Nanobody design against the PDZ domain of human syntaxin-binding protein 4

Target, the syntaxin-binding protein 4 PDZ domain: AFQMITIAKETGLGLKVLGGINRNEGPLVYIQEIIPGGDCYKDGRLKPGDQLVSVNKESMIGVSFEEAKSIITGAKLRLESAWEIAF

Starting nanobody, numbered sequentially rather than by an antibody scheme: DVQLVESGGGLVQPGGSLRLSCAASGFTSSIDLMGWFRQAPGKEREFIGAIVTLLGRKYYAISERGRFTISRDNSKNTLYLQMNSLRPEDTAVYYCAADTDDDDDSSPVDDMEYWGQGTLVTVSS

The two are predicted to dock like this:
């Protein structure tokens, strides 16, 4: 089972990830680091090592490392008022 | 030194087209994101659109989707903005901006890591 949380969008997501289907750390995508000053850090519910299942309804299941990074980068360009994260 | 240099601005008649270029140089880290912004006199800076360089995904502000097209030349590390059907309200200074993979994504999109000095576009008879 996974959790769905909504985090207020104030600055940036602030996540570094590792894993993906093309990496030894995969096939899943995990949170490597939560950046101080970012929205996820301020929220506090996510932790390094958590699996990342989706961001703003973009699935992290079955993606490459490069796709996972692209999803995170692209999420900051959307105009939504919140980050919607499943982990 | 890291530089973003815009070019291609100028005076154009309403209904005309312009293609802006942004040349990136001096980057030691990979560029993750490149985008275009503009600032008209008396207005706040406005996001136009951006490209996520890794997979080439493009994002546009809703108001500009039909007339403006962003593209990137991978071999030249150059970002382009094709502007068609220009109107007087498109008059603004146009800025190129970029974030690198050293950026931790903790900042909003309008607080990009690197900015060019801008190129003026004037749409007038």
């Amino acid at each position: 089972a996974f959790q769905m949380i909504t985090i207020a969008k104030e600055t940036g997501l602030g996540l570094k990830v590792l894993g993906g289907i093309n990496r030894n750390e995969g096939p899943l995508v995990y949170i490597q680091e939560i950046i101080p000053g970012g929205d996820c850090y301020k929220d506090g519910r996510l932790k390094p090592g958590d699996q990342l299942v989706s961001v703003n309804k973009e699935s992290m299941i079955g993606v490459s490392f490069e796709e996972a990074k692209s999803i995170i980068t692209g999420a900051k360009l959307r105009l939504e008022s919140a980050w919607e994260i499943a982990f | 030194d890291v530089q973003l240099v815009e070019s291609g601005g100028g005076l154009v008649q309403p209904g005309g087209s312009l293609r802006l270029s942004c040349a990136a140089s001096g980057f030691t880290s990979s560029i993750d994101l490149m985008g275009w912004f503009r600032q008209a006199p008396g207005k706040e800076r406005e996001f136009i659109g951006a490209i996520v360089t890794l997979l080439g995904r493009k994002y546009y502000a809703i108001s500009e989707r039909g007339r403006f097209t962003i593209s990137r030349d991978n071999s030249k590390n150059t970002l382009y903005l094709q502007m068609n059907s220009l109107r007087p309200e498109d008059t603004a200074v146009y800025y190129c901006a970029a974030d690198t993979d050293d950026d931790d994504d903790s900042s909003p999109v309008d607080d990009m890591e690197y900015w060019g000095q801008g190129t003026l576009v004037t749409v007038s008879s």

All structures and binding effects here are model predictions, and experiments might show something different.

Step 1. R57->L appeared detrimental to predicted binding. In the binder's CDR2, R57 had only grazed target E58, S70 and I71, and with leucine there the model could not settle on a binding pose. A hydrophobic side chain may have been a poor match for this partly polar edge, though no reliable structure was available to show it. The starting design remained the running best.

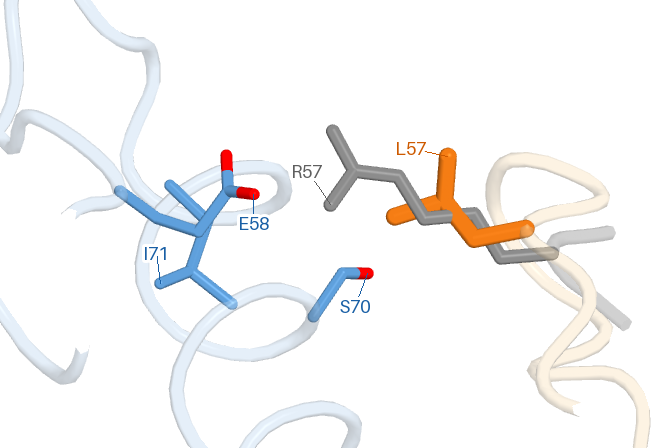
R57->L near target E58, S70 and I71, with the old side chain in gray, the new one in orange and target residues in blue. In every panel, a dashed line is a polar contact in that particular model; the discussion ignores those that don't recur across predictions.

Step 2. Introducing D104->N gave no real shift in predicted binding. The aspartate, in the binder's CDR3, had rested against target I35. Asparagine kept its shape and removed its charge, but the variant's placement was too uncertain to say what became of that contact. The mutation was not carried forward.

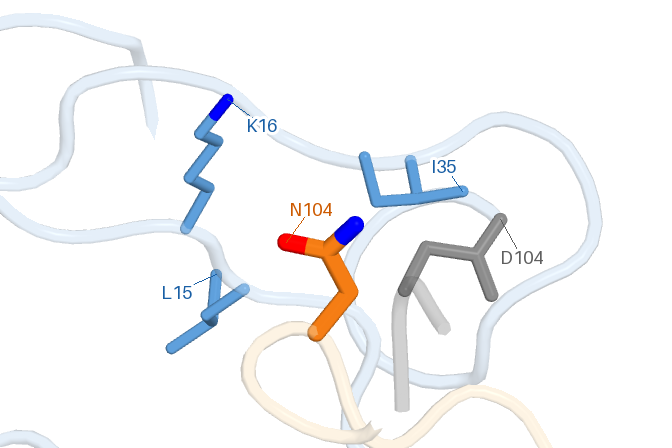
D104->N beside target L15, K16 and I35.

Step 3. Benchmarked against the running best, the V109->Y variant ranked lower for predicted binding. V109 in CDR3 had made a hydrophobic contact with L77 on a target helix, whereas the tyrosine variant yielded no dependable pose. The ring was plausibly too bulky for the space that valine filled. Valine stayed.

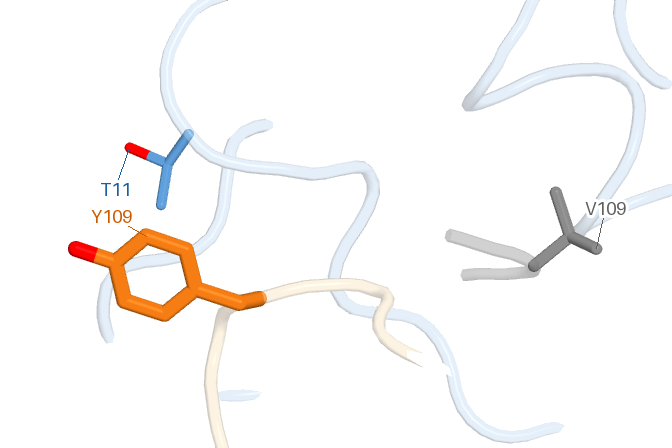
V109->Y with target T11, the old binder laid onto the new pose.

Step 4. D32->H likely made the binder neither tighter nor looser than the running best, as modelled. In CDR1, histidine turned a marginal contact with target T73 into packing and a hydrogen bond. Elsewhere, binder D102 gained a salt bridge to target K69, while binder D99 and D105 lost theirs to target K76. The gains and losses may have cancelled, and D32 was retained.

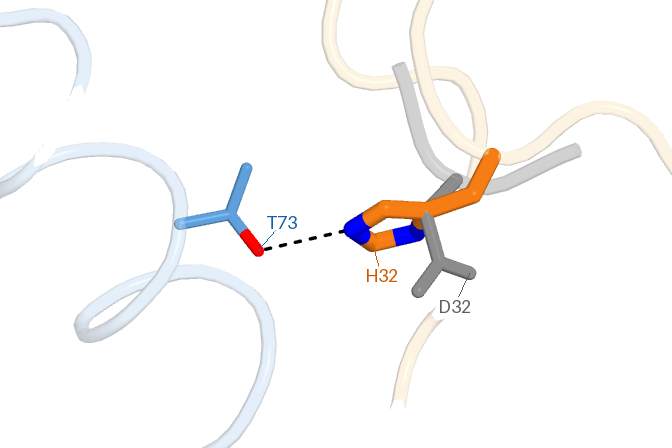
D32->H next to target T73.

Step 5. R57->H was likely a wash for predicted binding. Histidine found no lasting contact where arginine had brushed the target. Binder L55 also came away from target S70, and binder D105 lost its salt bridge to target K76. Taken with step 1, this suggested that position 57 tolerated a polar replacement better than an aliphatic one. Arginine stayed.

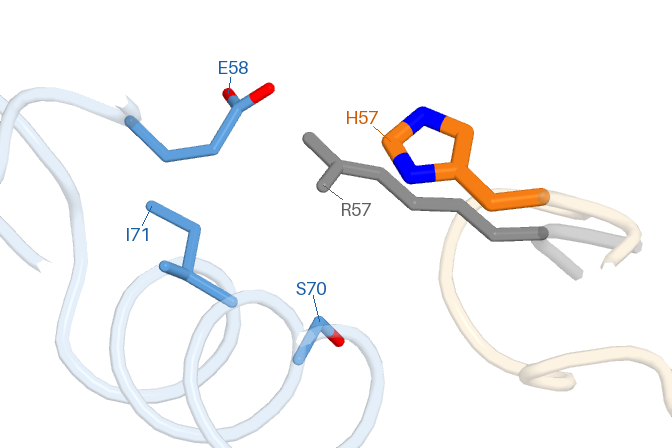
R57->H near target E58, S70 and I71.

Step 6. D105->N appeared beneficial to predicted binding. This CDR3 residue kept its backbone hydrogen bonds to the backbone of target L13 and G14. It gave up a salt bridge to target K76 and gained side-chain hydrogen bonds to the backbone of target G14 and L15. An amide can donate hydrogen bonds where a carboxylate only accepts them, which probably suited this exposed stretch of main chain. The variant became the running best.

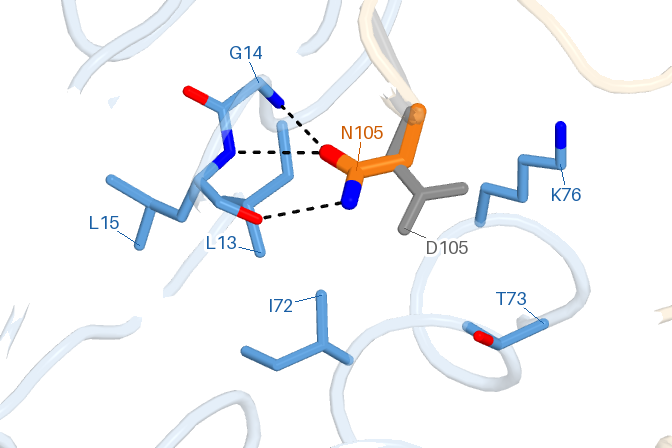
D105->N among target L13, G14, L15, I72, T73 and K76.

Step 7. Introducing S107->R brought an improvement in predicted binding. Like the serine before it, the CDR3 arginine only skimmed target T11, G12 and K76, although binder N105 now packed against target G14. The contacts did not clearly explain the gain; a positive charge may have helped settle this very acidic loop. The running best now carried D105->N/S107->R.

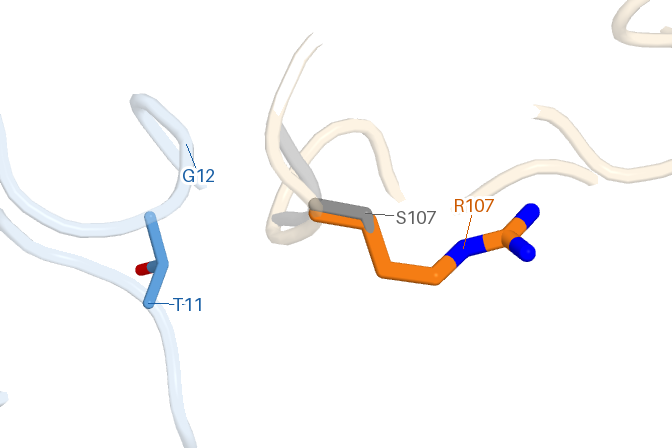
S107->R beside target T11 and G12.

Step 8. Against the running best, the P108->T variant ranked far lower for predicted binding. Threonine preserved proline's packing against target T11 and added a backbone hydrogen bond to it. However, binder I62 left target L79, binder D104 left target I35, and binder D101 lost its salt bridge to target K69. Proline's rigidity probably held CDR3 in a shape that mattered more than the extra bond. P108 was kept.

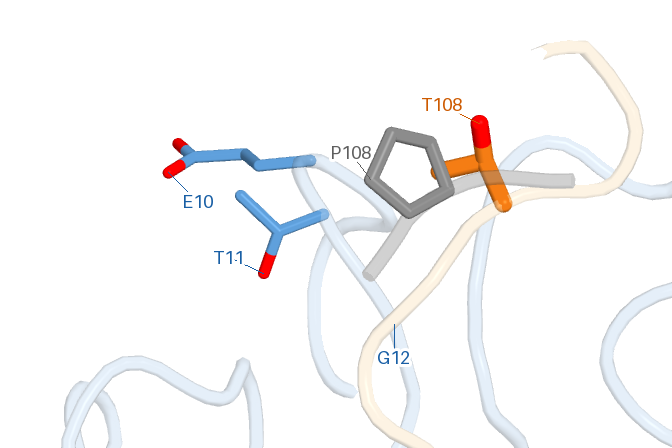
P108->T alongside target E10, T11 and G12.

Step 9. D101->Y was predicted to make a looser binder than the running best. In CDR3, a salt bridge to target K69 gave way to simple packing on that lysine. New contacts formed with target S70 and T73, but binder L55 left target E67, and binder N105 lost its packing and side-chain hydrogen bond at target G14. The added helix contacts apparently could not repay those losses, and the mutation was dropped.

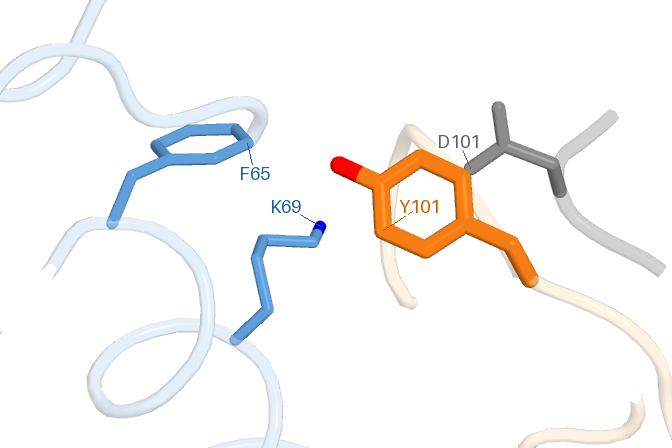
D101->Y near target F65 and K69.

Step 10. D111->G was likely a large setback for predicted binding. Neither residue at this CDR3 position held a stable contact with the target, yet binder D99 and D101 lost their salt bridges to target K76 and K69, respectively. Binder R57 also ended up near the like-charged target R78. The aspartate may have supported the loop's shape or charge from behind the interface, and it was retained.

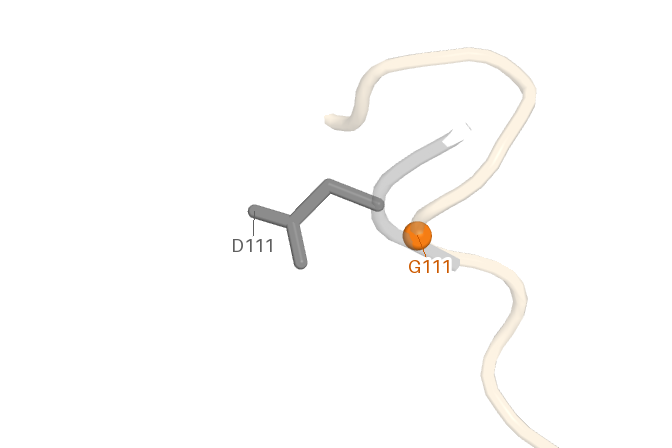
D111->G, with no target residue close enough to draw.

Step 11. L33->V appeared detrimental to modelled binding. The shorter CDR1 side chain still packed against target L77, as leucine had. Binder D103 gained salt bridges to target K16 and K69, while binder D104 lost its contact with target I35. These changes offered no clear reason for the decline. Leucine stayed.

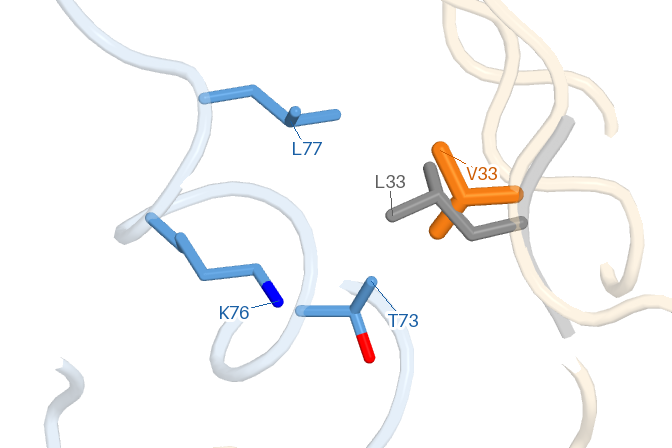
L33->V facing target T73, K76 and L77.

Step 12. Introducing D104->N, this time on top of D105->N/S107->R, gave an improvement in predicted binding. The residue traded packing on target I35 for a hydrogen bond from its backbone to target K76. Binder D102 took over the target K69 salt bridge from binder D101, and binder D103 paired with target K16, though binder L33 eased off target L77. The same mutation had been neutral in step 2, so its value seemingly depended on one or both neighbouring mutations. This variant became the running best.

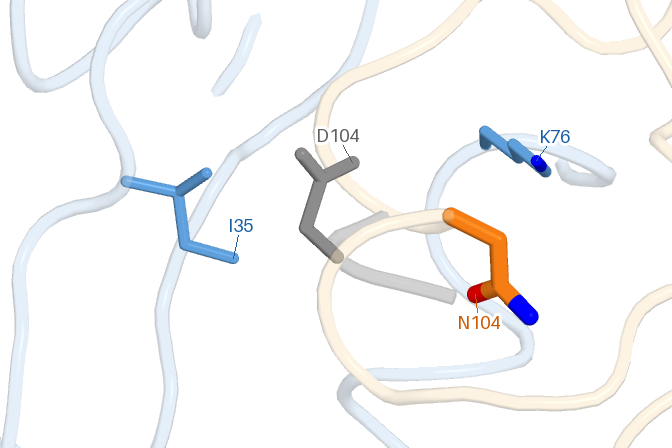
D104->N with target I35 and K76.

Step 13. Benchmarked against the new running best, the L33->V variant ranked far lower for predicted binding. Valine packed against target L77, which leucine now touched only lightly. CDR3 rearranged, however: binder N104 lost its hydrogen bond to target K76, and binder D102 switched from target K69 to K76. Since valine fared worse in both backgrounds, leucine probably helped support the neighbouring loops. It was kept again.

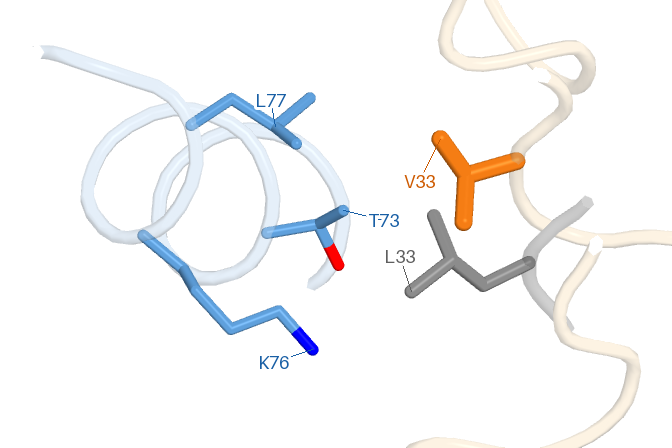
L33->V near target T73, K76 and L77.

Step 14. D111->S likely made the binder looser than the running best, according to the model. Serine, like aspartate, made no persistent target contact. Binder L54 lost its packing on target E66 and K69, binder R107 lost a backbone hydrogen bond to target K76, and binder R57 again approached target R78. With serine also unfavorable, glycine's flexibility seemed unlikely to be the whole explanation for step 10. D111 stayed.

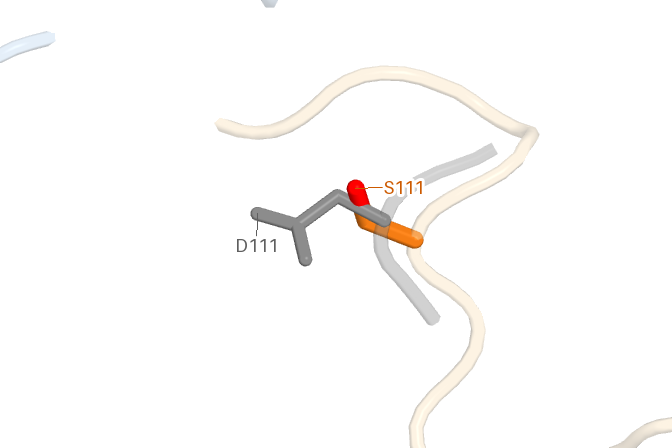
D111->S, with no target residue within drawing range.

Step 15. K58->A was likely a major setback for computed binding. Neither side chain at this CDR2 position engaged the target steadily, but its neighbours suffered: binder R57 lost a salt bridge to target E58, and binder L54 and L55 came off target K69 and E67, respectively. CDR1 gained contacts with target T73 and L77 without rescuing the result. The lysine may have helped position CDR2, and it was retained.

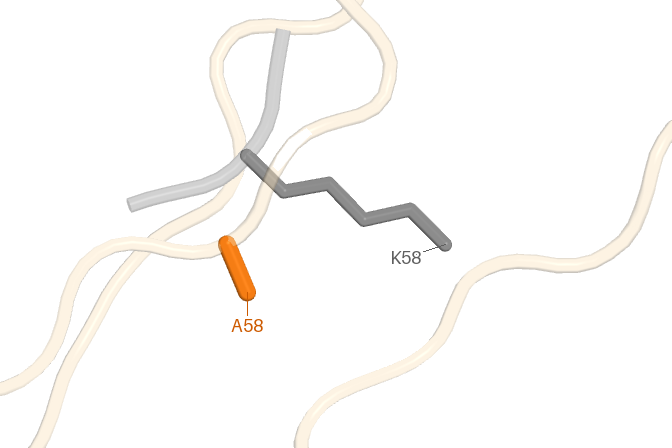
K58->A, with no target residue near enough to show.

Step 16. D99->Y appeared highly detrimental to predicted binding. D99, at the start of CDR3, had formed a salt bridge with target K76, and the tyrosine variant could not be placed reliably. Lost charge pairing, added bulk or both could have been responsible. The aspartate stayed.

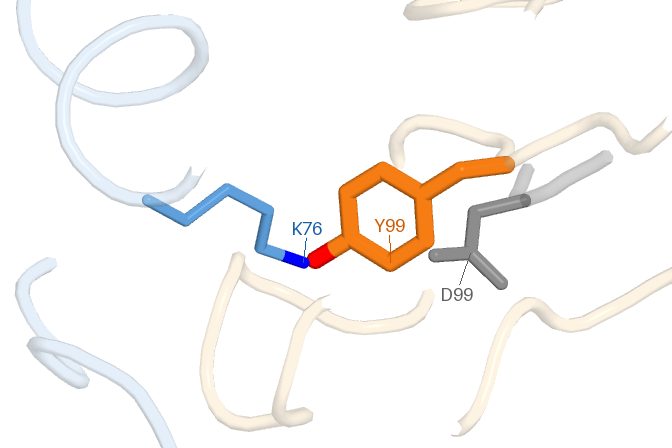
D99->Y next to target K76.

Step 17. Introducing R107->P produced a steep decline in predicted binding. The backbone of binder R107 had hydrogen-bonded to target K76, and with proline no trustworthy pose emerged. Unlike serine or arginine, proline lacks a backbone NH and tightly restricts the chain, so it may have distorted CDR3 just ahead of binder P108. Arginine was kept.

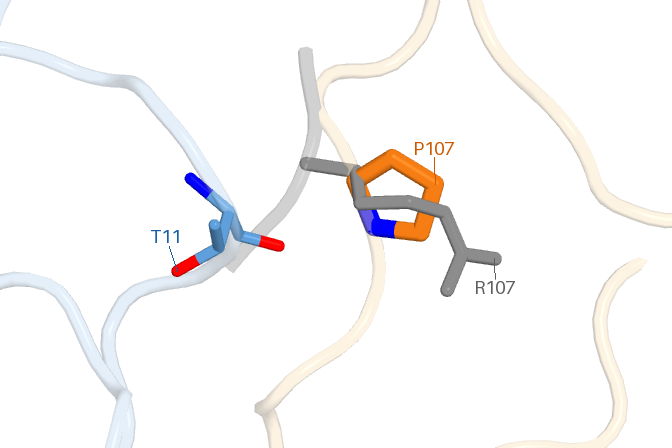
R107->P with target T11, the old binder laid onto the new pose.

Step 18. Compared with the running best, the V109->L variant ranked lower for predicted binding. Leucine still packed against target L77, but binder D102 and D103 lost their respective salt bridges to target K69 and K16, with D103 pairing with K69 instead. Binder L54 also left target K69. Together with step 3, this suggested that side chains larger than valine fitted poorly here. The mutation was not kept.

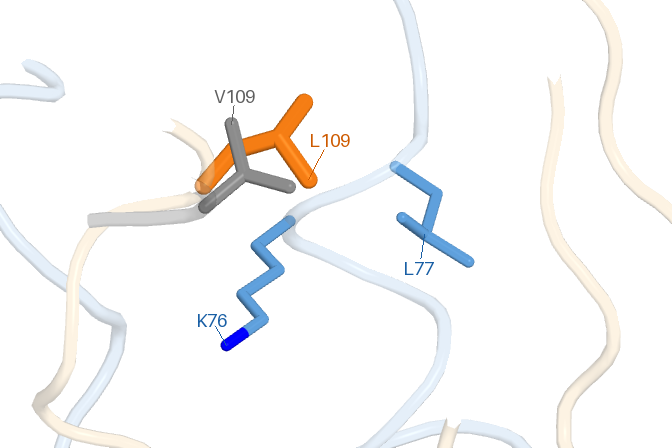
V109->L beside target K76 and L77.

The best design overall came from step 12 and carried D104->N/D105->N/S107->R. It ranked far above the starting nanobody for predicted binding, and its interface was modelled with moderate confidence.

Final sequence: DVQLVESGGGLVQPGGSLRLSCAASGFTSSIDLMGWFRQAPGKEREFIGAIVTLLGRKYYAISERGRFTISRDNSKNTLYLQMNSLRPEDTAVYYCAADTDDDNNSRPVDDMEYWGQGTLVTVSS

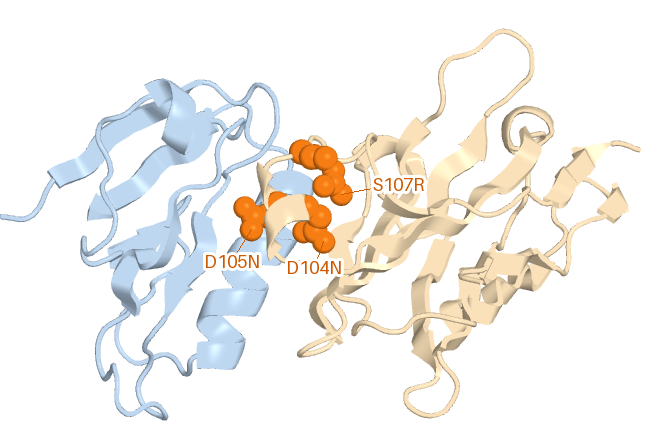
The whole final complex, with the target in pale blue, the binder in pale orange and the side chains of D104->N/D105->N/S107->R as orange spheres.

The predictions favored a binder whose CDR3 followed the target's backbone from T11 to L15. Binder N105 and S106 supplied the hydrogen bonds, with an amide preferred to an acid at 105, and a rigid P108 lay against target T11. Arginine was the best residue tried at binder position 107, and asparagine helped at 104 once N105 and R107 were present. Acidic side chains suited the positions facing lysines, where binder D99, D102 and D103 paired with target K76, K69 and K16, respectively.

Along the target's helical face, the models favored hydrophobic cover. Binder F47, A50, Y59 and a compact V109 gathered around target L77, with binder I62 on target L79. Binder V52 lay against target S70 and T73, binder L54 and L55 covered the area around target E66, and binder R57 added a salt bridge to target E58.

The predictions argued against tyrosine at binder positions 99 and 101, larger residues at 109, leucine at 57, proline at 107 and threonine at 108. They also favored keeping binder L33, K58 and D111, which made little direct contact but were costly to replace. An added local contact was generally not worth having if it disturbed the way CDR2 and CDR3 sat on the target.